User: The target is CSEP0272, a putative effector protein from the barley powdery mildew fungus: MKCTTFASITAILSLLTHAFAVKNYICNGERVSHETIGRSVAIGHEITYNSGNIHFQNPSRDKPASSKIEHTFNSNPHDRSTIKIMFDSSKNIISVIATIAGIEHICHPEV
The starting binder is this nanobody: QVQLQESGGGLVQAGGSLRLSCAASGNTSSIKNMGWYRQAPGKEREFVAAIFSGGITVYADSVKGRFTISRDNAKNTVYLQMNSLKPEDTAVYYCASFSPSYWGQGTQVTVSS

Predicted complex (target, then binder):
Amino acid sequence: MKCTTFASITAILSLLTHAFAVKNYICNGERVSHETIGRSVAIGHEITYNSGNIHFQNPSRDKPASSKIEHTFNSNPHDRSTIKIMFDSSKNIISVIATIAGIEHICHPEV
Amino acid sequence: QVQLQESGGGLVQAGGSLRLSCAASGNTSSIKNMGWYRQAPGKEREFVAAIFSGGITVYADSVKGRFTISRDNAKNTVYLQMNSLKPEDTAVYYCASFSPSYWGQGTQVTVSS
């Protein structure tokens, strides 16, 4: 009885942790690692939501932020491509868009 | 507790250069990541540049190729070298740290046409 309750609480906490975990993304058939995505979000979050400023009002925490990464895709190995990540103040990812050879591709989390 | 002090602001003609400094004092061992923001009158705060541990640098698109952020760890000082200045760069420039968050008082940069 109580072991089942503990397992259910642990499973719920794991789901909440997993729901906020950064996933790999597939952009035009190519994987972008969760480490690359997560690092960009962490840096962009620090830059955007620094809340200790006494000289001007911090941006609303409801406003999304973005960051850009330069990335090389196998489909376009000799040119720079960019990945734009939009996220919220809780680091939830709103969108991931890759621009490859001037064409925008919506990226999707890897399942 | 950390104090951040900006210096190097002033008046410069368009096309000119300035170097801003941000000296950190106090318990500086807690400061890993630092950057610059700016605010023009009537505008929202704008990110300019940051330097993170490991030497990773980040720039706003509006300043890439013209501004360079660097750090002297022995002096606990971060620099912003601003080249090819434009009137649009006119603002109060603020030094900041990240996690923990500290802010300087700001230094005025004015770029005349």
How does it sit?

Expert: The structures and binding effects here are all computed estimates, with nothing measured. Numbering runs sequentially along each chain, not by an antibody scheme.

The binder lies against a target helix and the loop after it. Its F47, along with F52 and V58 in CDR2, covers the target's I47, and F52 also reaches I43. In CDR3, F98 rests on the target's E46 and N50, S99 hydrogen-bonds to E46, and S97 and S101 bond to N50. Framework residues Q39, R45, Y94 and W103 surround the target's F56.

User: After F52L+F98Y, how well does this binder bind?

Expert: Probably far less well. The variant has no reliable pose, so its contacts are unknown. Leucine offers less surface to the target's I43 and I47, while tyrosine adds a hydroxyl near E46 and N50. Their effects can't be separated.

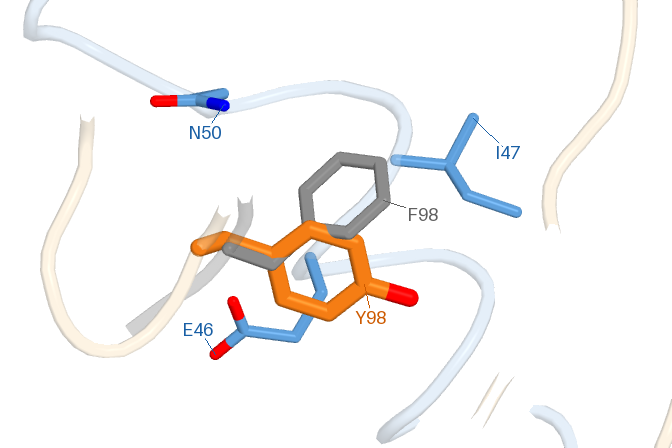
F98Y overlaid on the earlier pose near E46, I47 and N50, with the old side chain gray, the new one orange and target residues blue. Dashes in these pictures mark polar contacts in a single prediction; a bond that most other predictions lack is treated as absent in the text.

User: What does V58G+A96P do to affinity?

Expert: It is predicted to reduce it sharply, leaving no dependable pose. Glycine removes the side chain lying on the target's I47. A96 only grazes the target's N50, but proline could distort the base of CDR3.

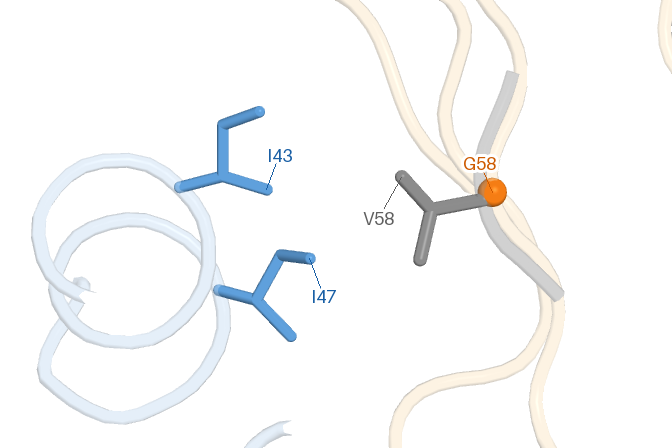
V58G overlaid near the target's I43 and I47.

User: Is V58T+S101D a gain, a loss or neutral?

Expert: A large predicted loss, with the placement uncertain. Threonine brings a hydroxyl to the target's nonpolar I47, and aspartate puts a charge where serine bonds to N50. Either could be costly.

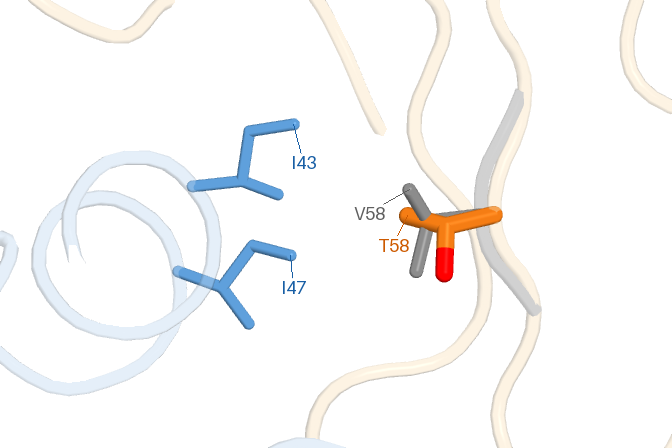
V58T overlaid beside the target's I43 and I47.

User: Is V58I+S101N predicted to be the better binder?

Expert: No, it is predicted to be much worse and finds no clear pose. Isoleucine stays hydrophobic and asparagine can still hydrogen-bond, but both are larger, so crowding at the target's I47 or N50 is possible.

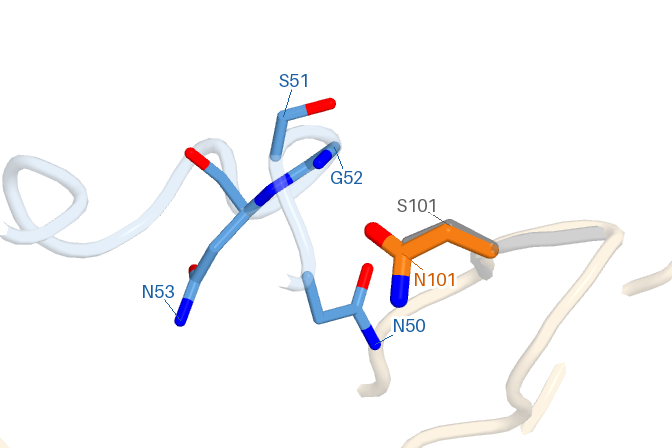
S101N overlaid near the target's N50, S51, G52 and N53.

User: Is F52W likely to reinforce the interaction?

Expert: No, it likely undermines it severely, and the pose becomes unreliable. This mutation stands alone, which suggests that tryptophan's larger ring fits poorly where phenylalanine meets the target's I43 and I47.

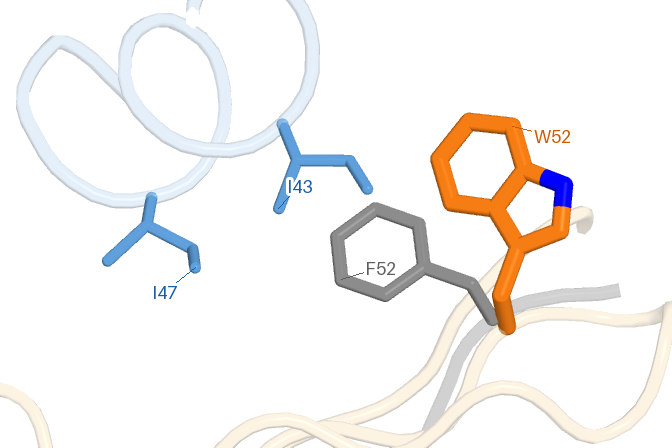
F52W overlaid against the target's I43 and I47.

User: Is S99F+S101N expected to increase affinity?

Expert: No, a large decrease is expected, without a settled pose. Phenylalanine cannot make serine's side-chain hydrogen bond to the target's E46, and the binder's link to N50 is altered too.

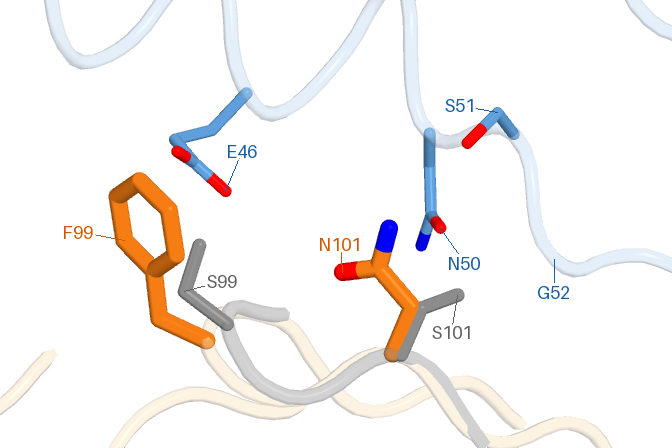
S99F and S101N overlaid near the target's E46, N50, S51 and G52.

User: How well does it bind after V58K+F98G?

Expert: Probably far less well, and it can't be placed with confidence. Lysine brings charge to the target's I47, while glycine strips away the ring covering E46 and N50. Both plausibly cost packing.

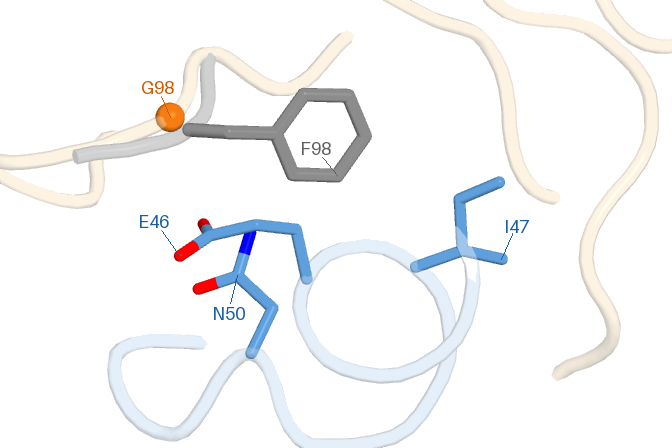
F98G overlaid near the target's E46, I47 and N50.

User: What does V58I+S99H do to affinity?

Expert: The prediction is a steep drop, with no trustworthy pose. Histidine can hydrogen-bond, but its ring may not meet the target's E46 as serine does. The extra bulk against I47 could equally be responsible.

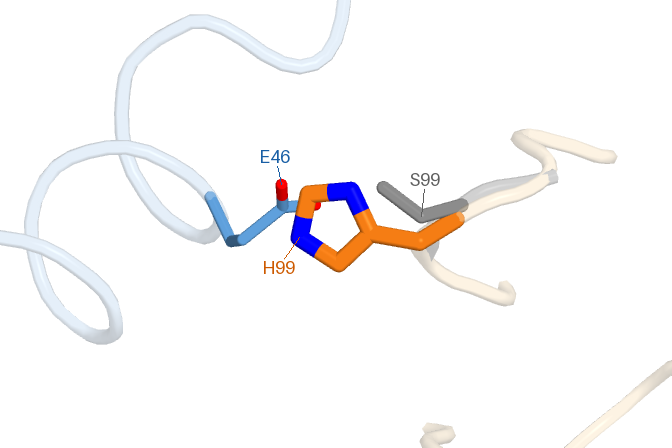
S99H overlaid beside the target's E46.

User: How would you label S53E+I56Y?

Expert: A predicted loss. Neither CDR2 residue touches the target consistently in the starting design, and the variant's pose is uncertain, so the contacts offer no explanation.

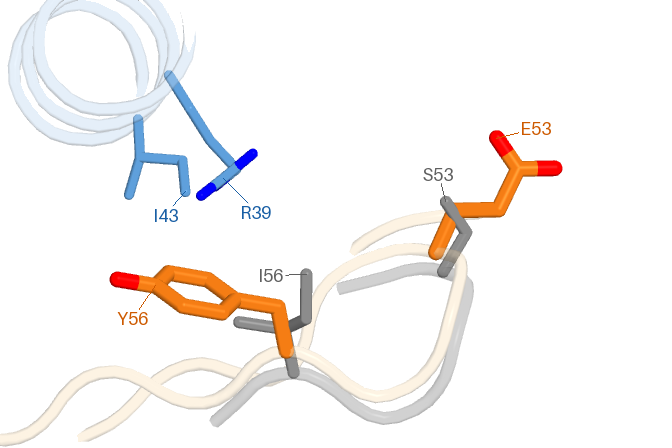
S53E and I56Y with the target's R39 and I43.

User: Is S30I predicted to bind better?

Expert: No, worse, and without a firm pose. The binder's S30, in CDR1, has no lasting target contact, so any effect is presumably indirect.

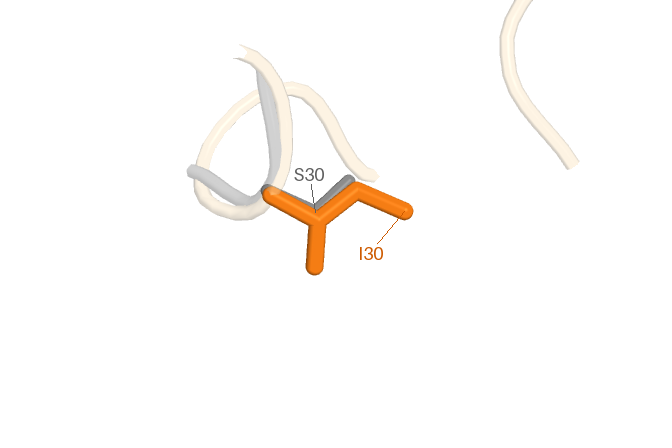
S30I overlaid on the earlier pose, with no target residue close enough to draw.

User: Is F52M+S101A likely to strengthen the interaction?

Expert: No, it likely weakens it, leaving the pose in doubt. Methionine replaces a flat ring with a flexible chain at the target's I43 and I47, and alanine lacks the hydroxyl that bonds to N50.

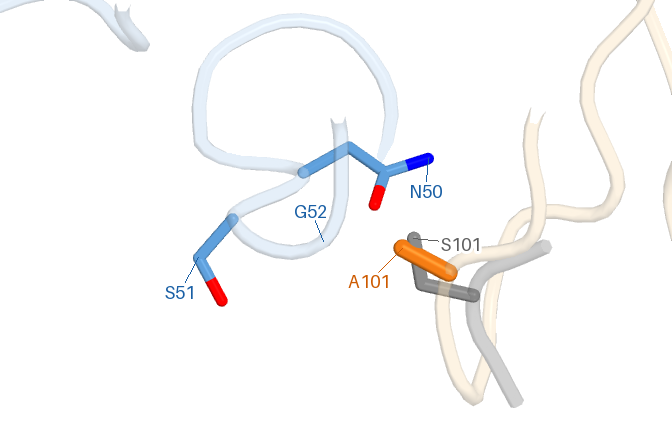
S101A overlaid near the target's N50, S51 and G52.

User: Should we expect higher affinity from F52W+F98R?

Expert: No, a large decrease is expected, with no convincing pose. Arginine could in principle pair with the target's E46, but F52W is already very unfavorable alone, so this says little about arginine.

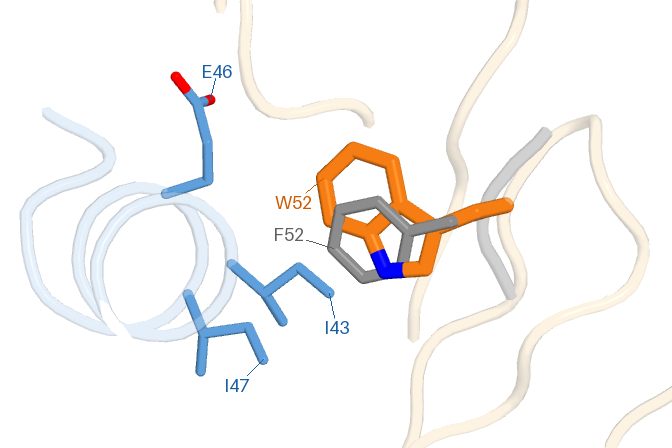
F52W overlaid near the target's I43, E46 and I47.

User: After S97P+F98I, how well does it bind?

Expert: Probably far less well, with its position unresolved. The binder's S97 bonds to the target's N50 through its backbone, which proline constrains and deprives of an amide hydrogen. Isoleucine also reshapes the surface facing E46.

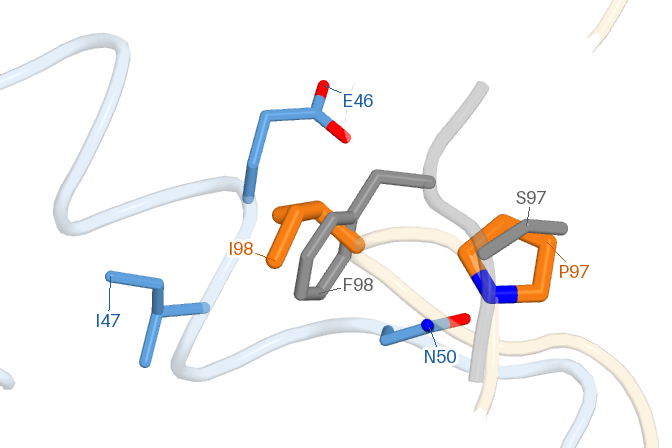
S97P and F98I overlaid near the target's E46, I47 and N50.

User: What does F98L+S99K do to affinity?

Expert: It is predicted to raise it, making this the running best. L98 keeps contact with the target's E46 but not N50, and K99 lies against E46 in place of serine's hydrogen bond. Elsewhere, the binder's N33 gains a bond to E46 and its A50 meets I47. A positive lysine plausibly suits the acidic E46, though neither mutation is isolated.

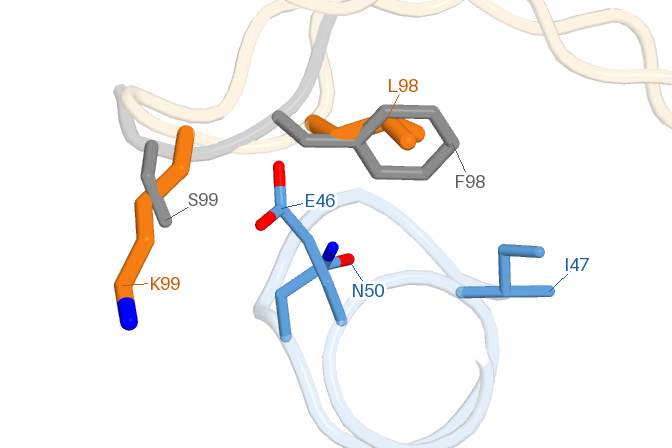
F98L and S99K near the target's E46, I47 and N50, with the old binder laid onto the new pose.

User: On that background, is S53E+L98Y a gain, a loss or neutral?

Expert: A predicted gain, and both mutations carry forward. Y98 spans the target's E46, I47 and N50, where leucine reaches only E46. The binder's R45 gains hydrogen bonds to the backbone of T48 and N50, and S97 regains its bond to N50, while N33 loses its bond to E46.

Like the serine before it, E53 has no steady contact. That points toward tyrosine's broader coverage without proving it. Both residues also appear in earlier losing variants, so a pair's loss need not condemn each member.

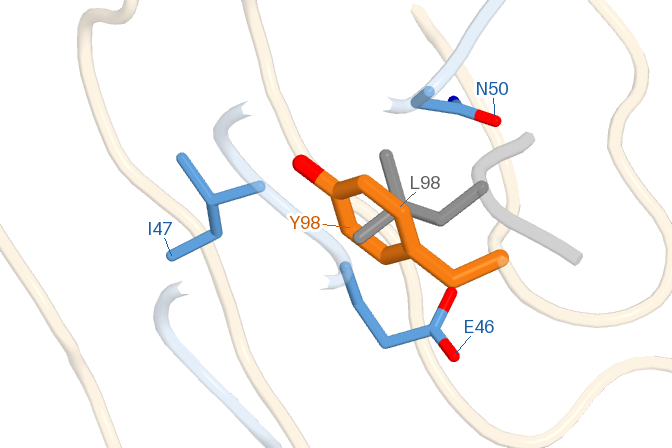
L98Y against the target's E46, I47 and N50.

User: Is F52R+Y98F predicted to improve on the running best?

Expert: No, it is predicted to be much worse, with no reliable pose. F52 here covers the target's I43, E46 and I47, a largely nonpolar patch that may suit arginine poorly. Position 98 also loses its hydroxyl, so the cause is unresolved.

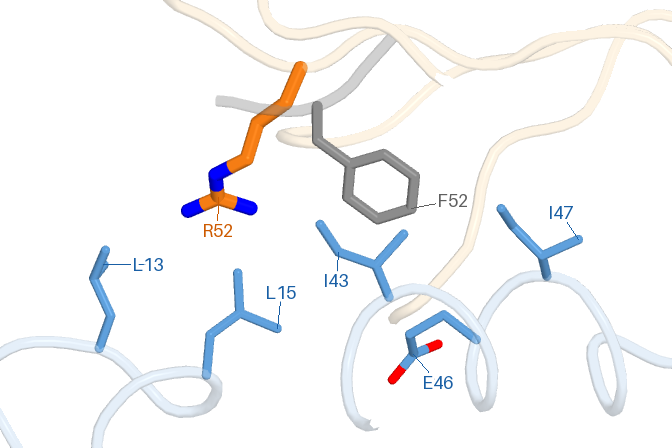
F52R overlaid near the target's L13, L15, I43, E46 and I47.

User: Is V58P likely to reinforce the interaction?

Expert: Yes, likely so, and it becomes the running best. Proline rests on the target's I47 as valine does. The binder's I56 gains contact with R39, while its A50 loses touch with I47. Proline may keep a compact nonpolar contact while stiffening the end of CDR2.

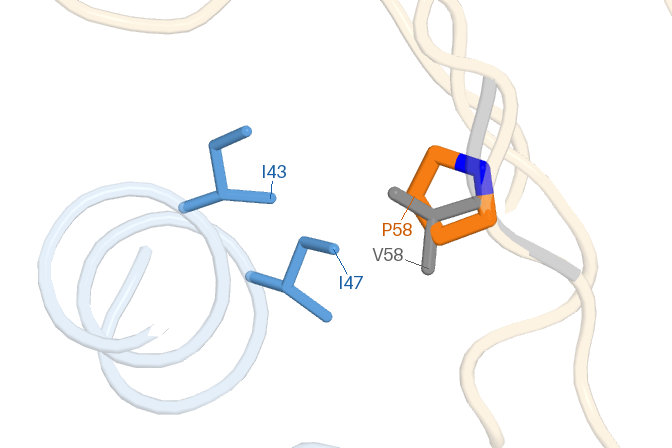
V58P beside the target's I43 and I47.

User: Which design is best overall?

Expert: The one carrying S53E+V58P+F98Y+S99K, which has a confident modelled interface and is predicted to bind far better than the start: QVQLQESGGGLVQAGGSLRLSCAASGNTSSIKNMGWYRQAPGKEREFVAAIFEGGITPYADSVKGRFTISRDNAKNTVYLQMNSLKPEDTAVYYCASYKPSYWGQGTQVTVSS

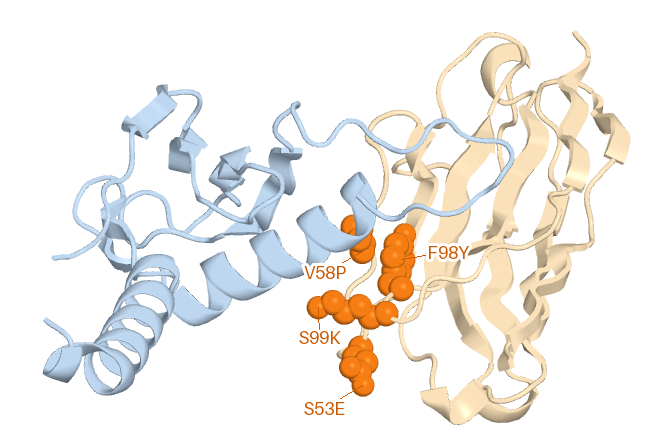
The final complex, with the target pale blue, the binder pale orange and side chains that differ from the start as orange spheres.

User: What does this target want from a binder?

Expert: The predictions favor nonpolar cover for the target's I43 and I47, supplied by the binder's F47, F52, I56 and P58. Phenylalanine suits position 52, and compact proline suits 58.

In CDR3, they favor a broad aromatic at 98 across the target's E46, I47 and N50, and lysine at 99, which forms a salt bridge with E46 despite lying near the target's positive K91. The backbone of S97 and the small, polar S101 provide hydrogen bonds to N50.

The binder's framework matters too. Y37, Q39, R45, Y94 and W103 enclose the target's F56, with Y37, R45 and W103 also bonding to its backbone nearby, and D61 pairs with the target's K68.

The clearest mutations to avoid are F52W and S30I, each predicted to weaken binding alone. Other replacements at 52, changes at 101, proline at 96 or 97, and rings at 99 also appear only in losing variants, but always with a second mutation, so those warnings are less certain.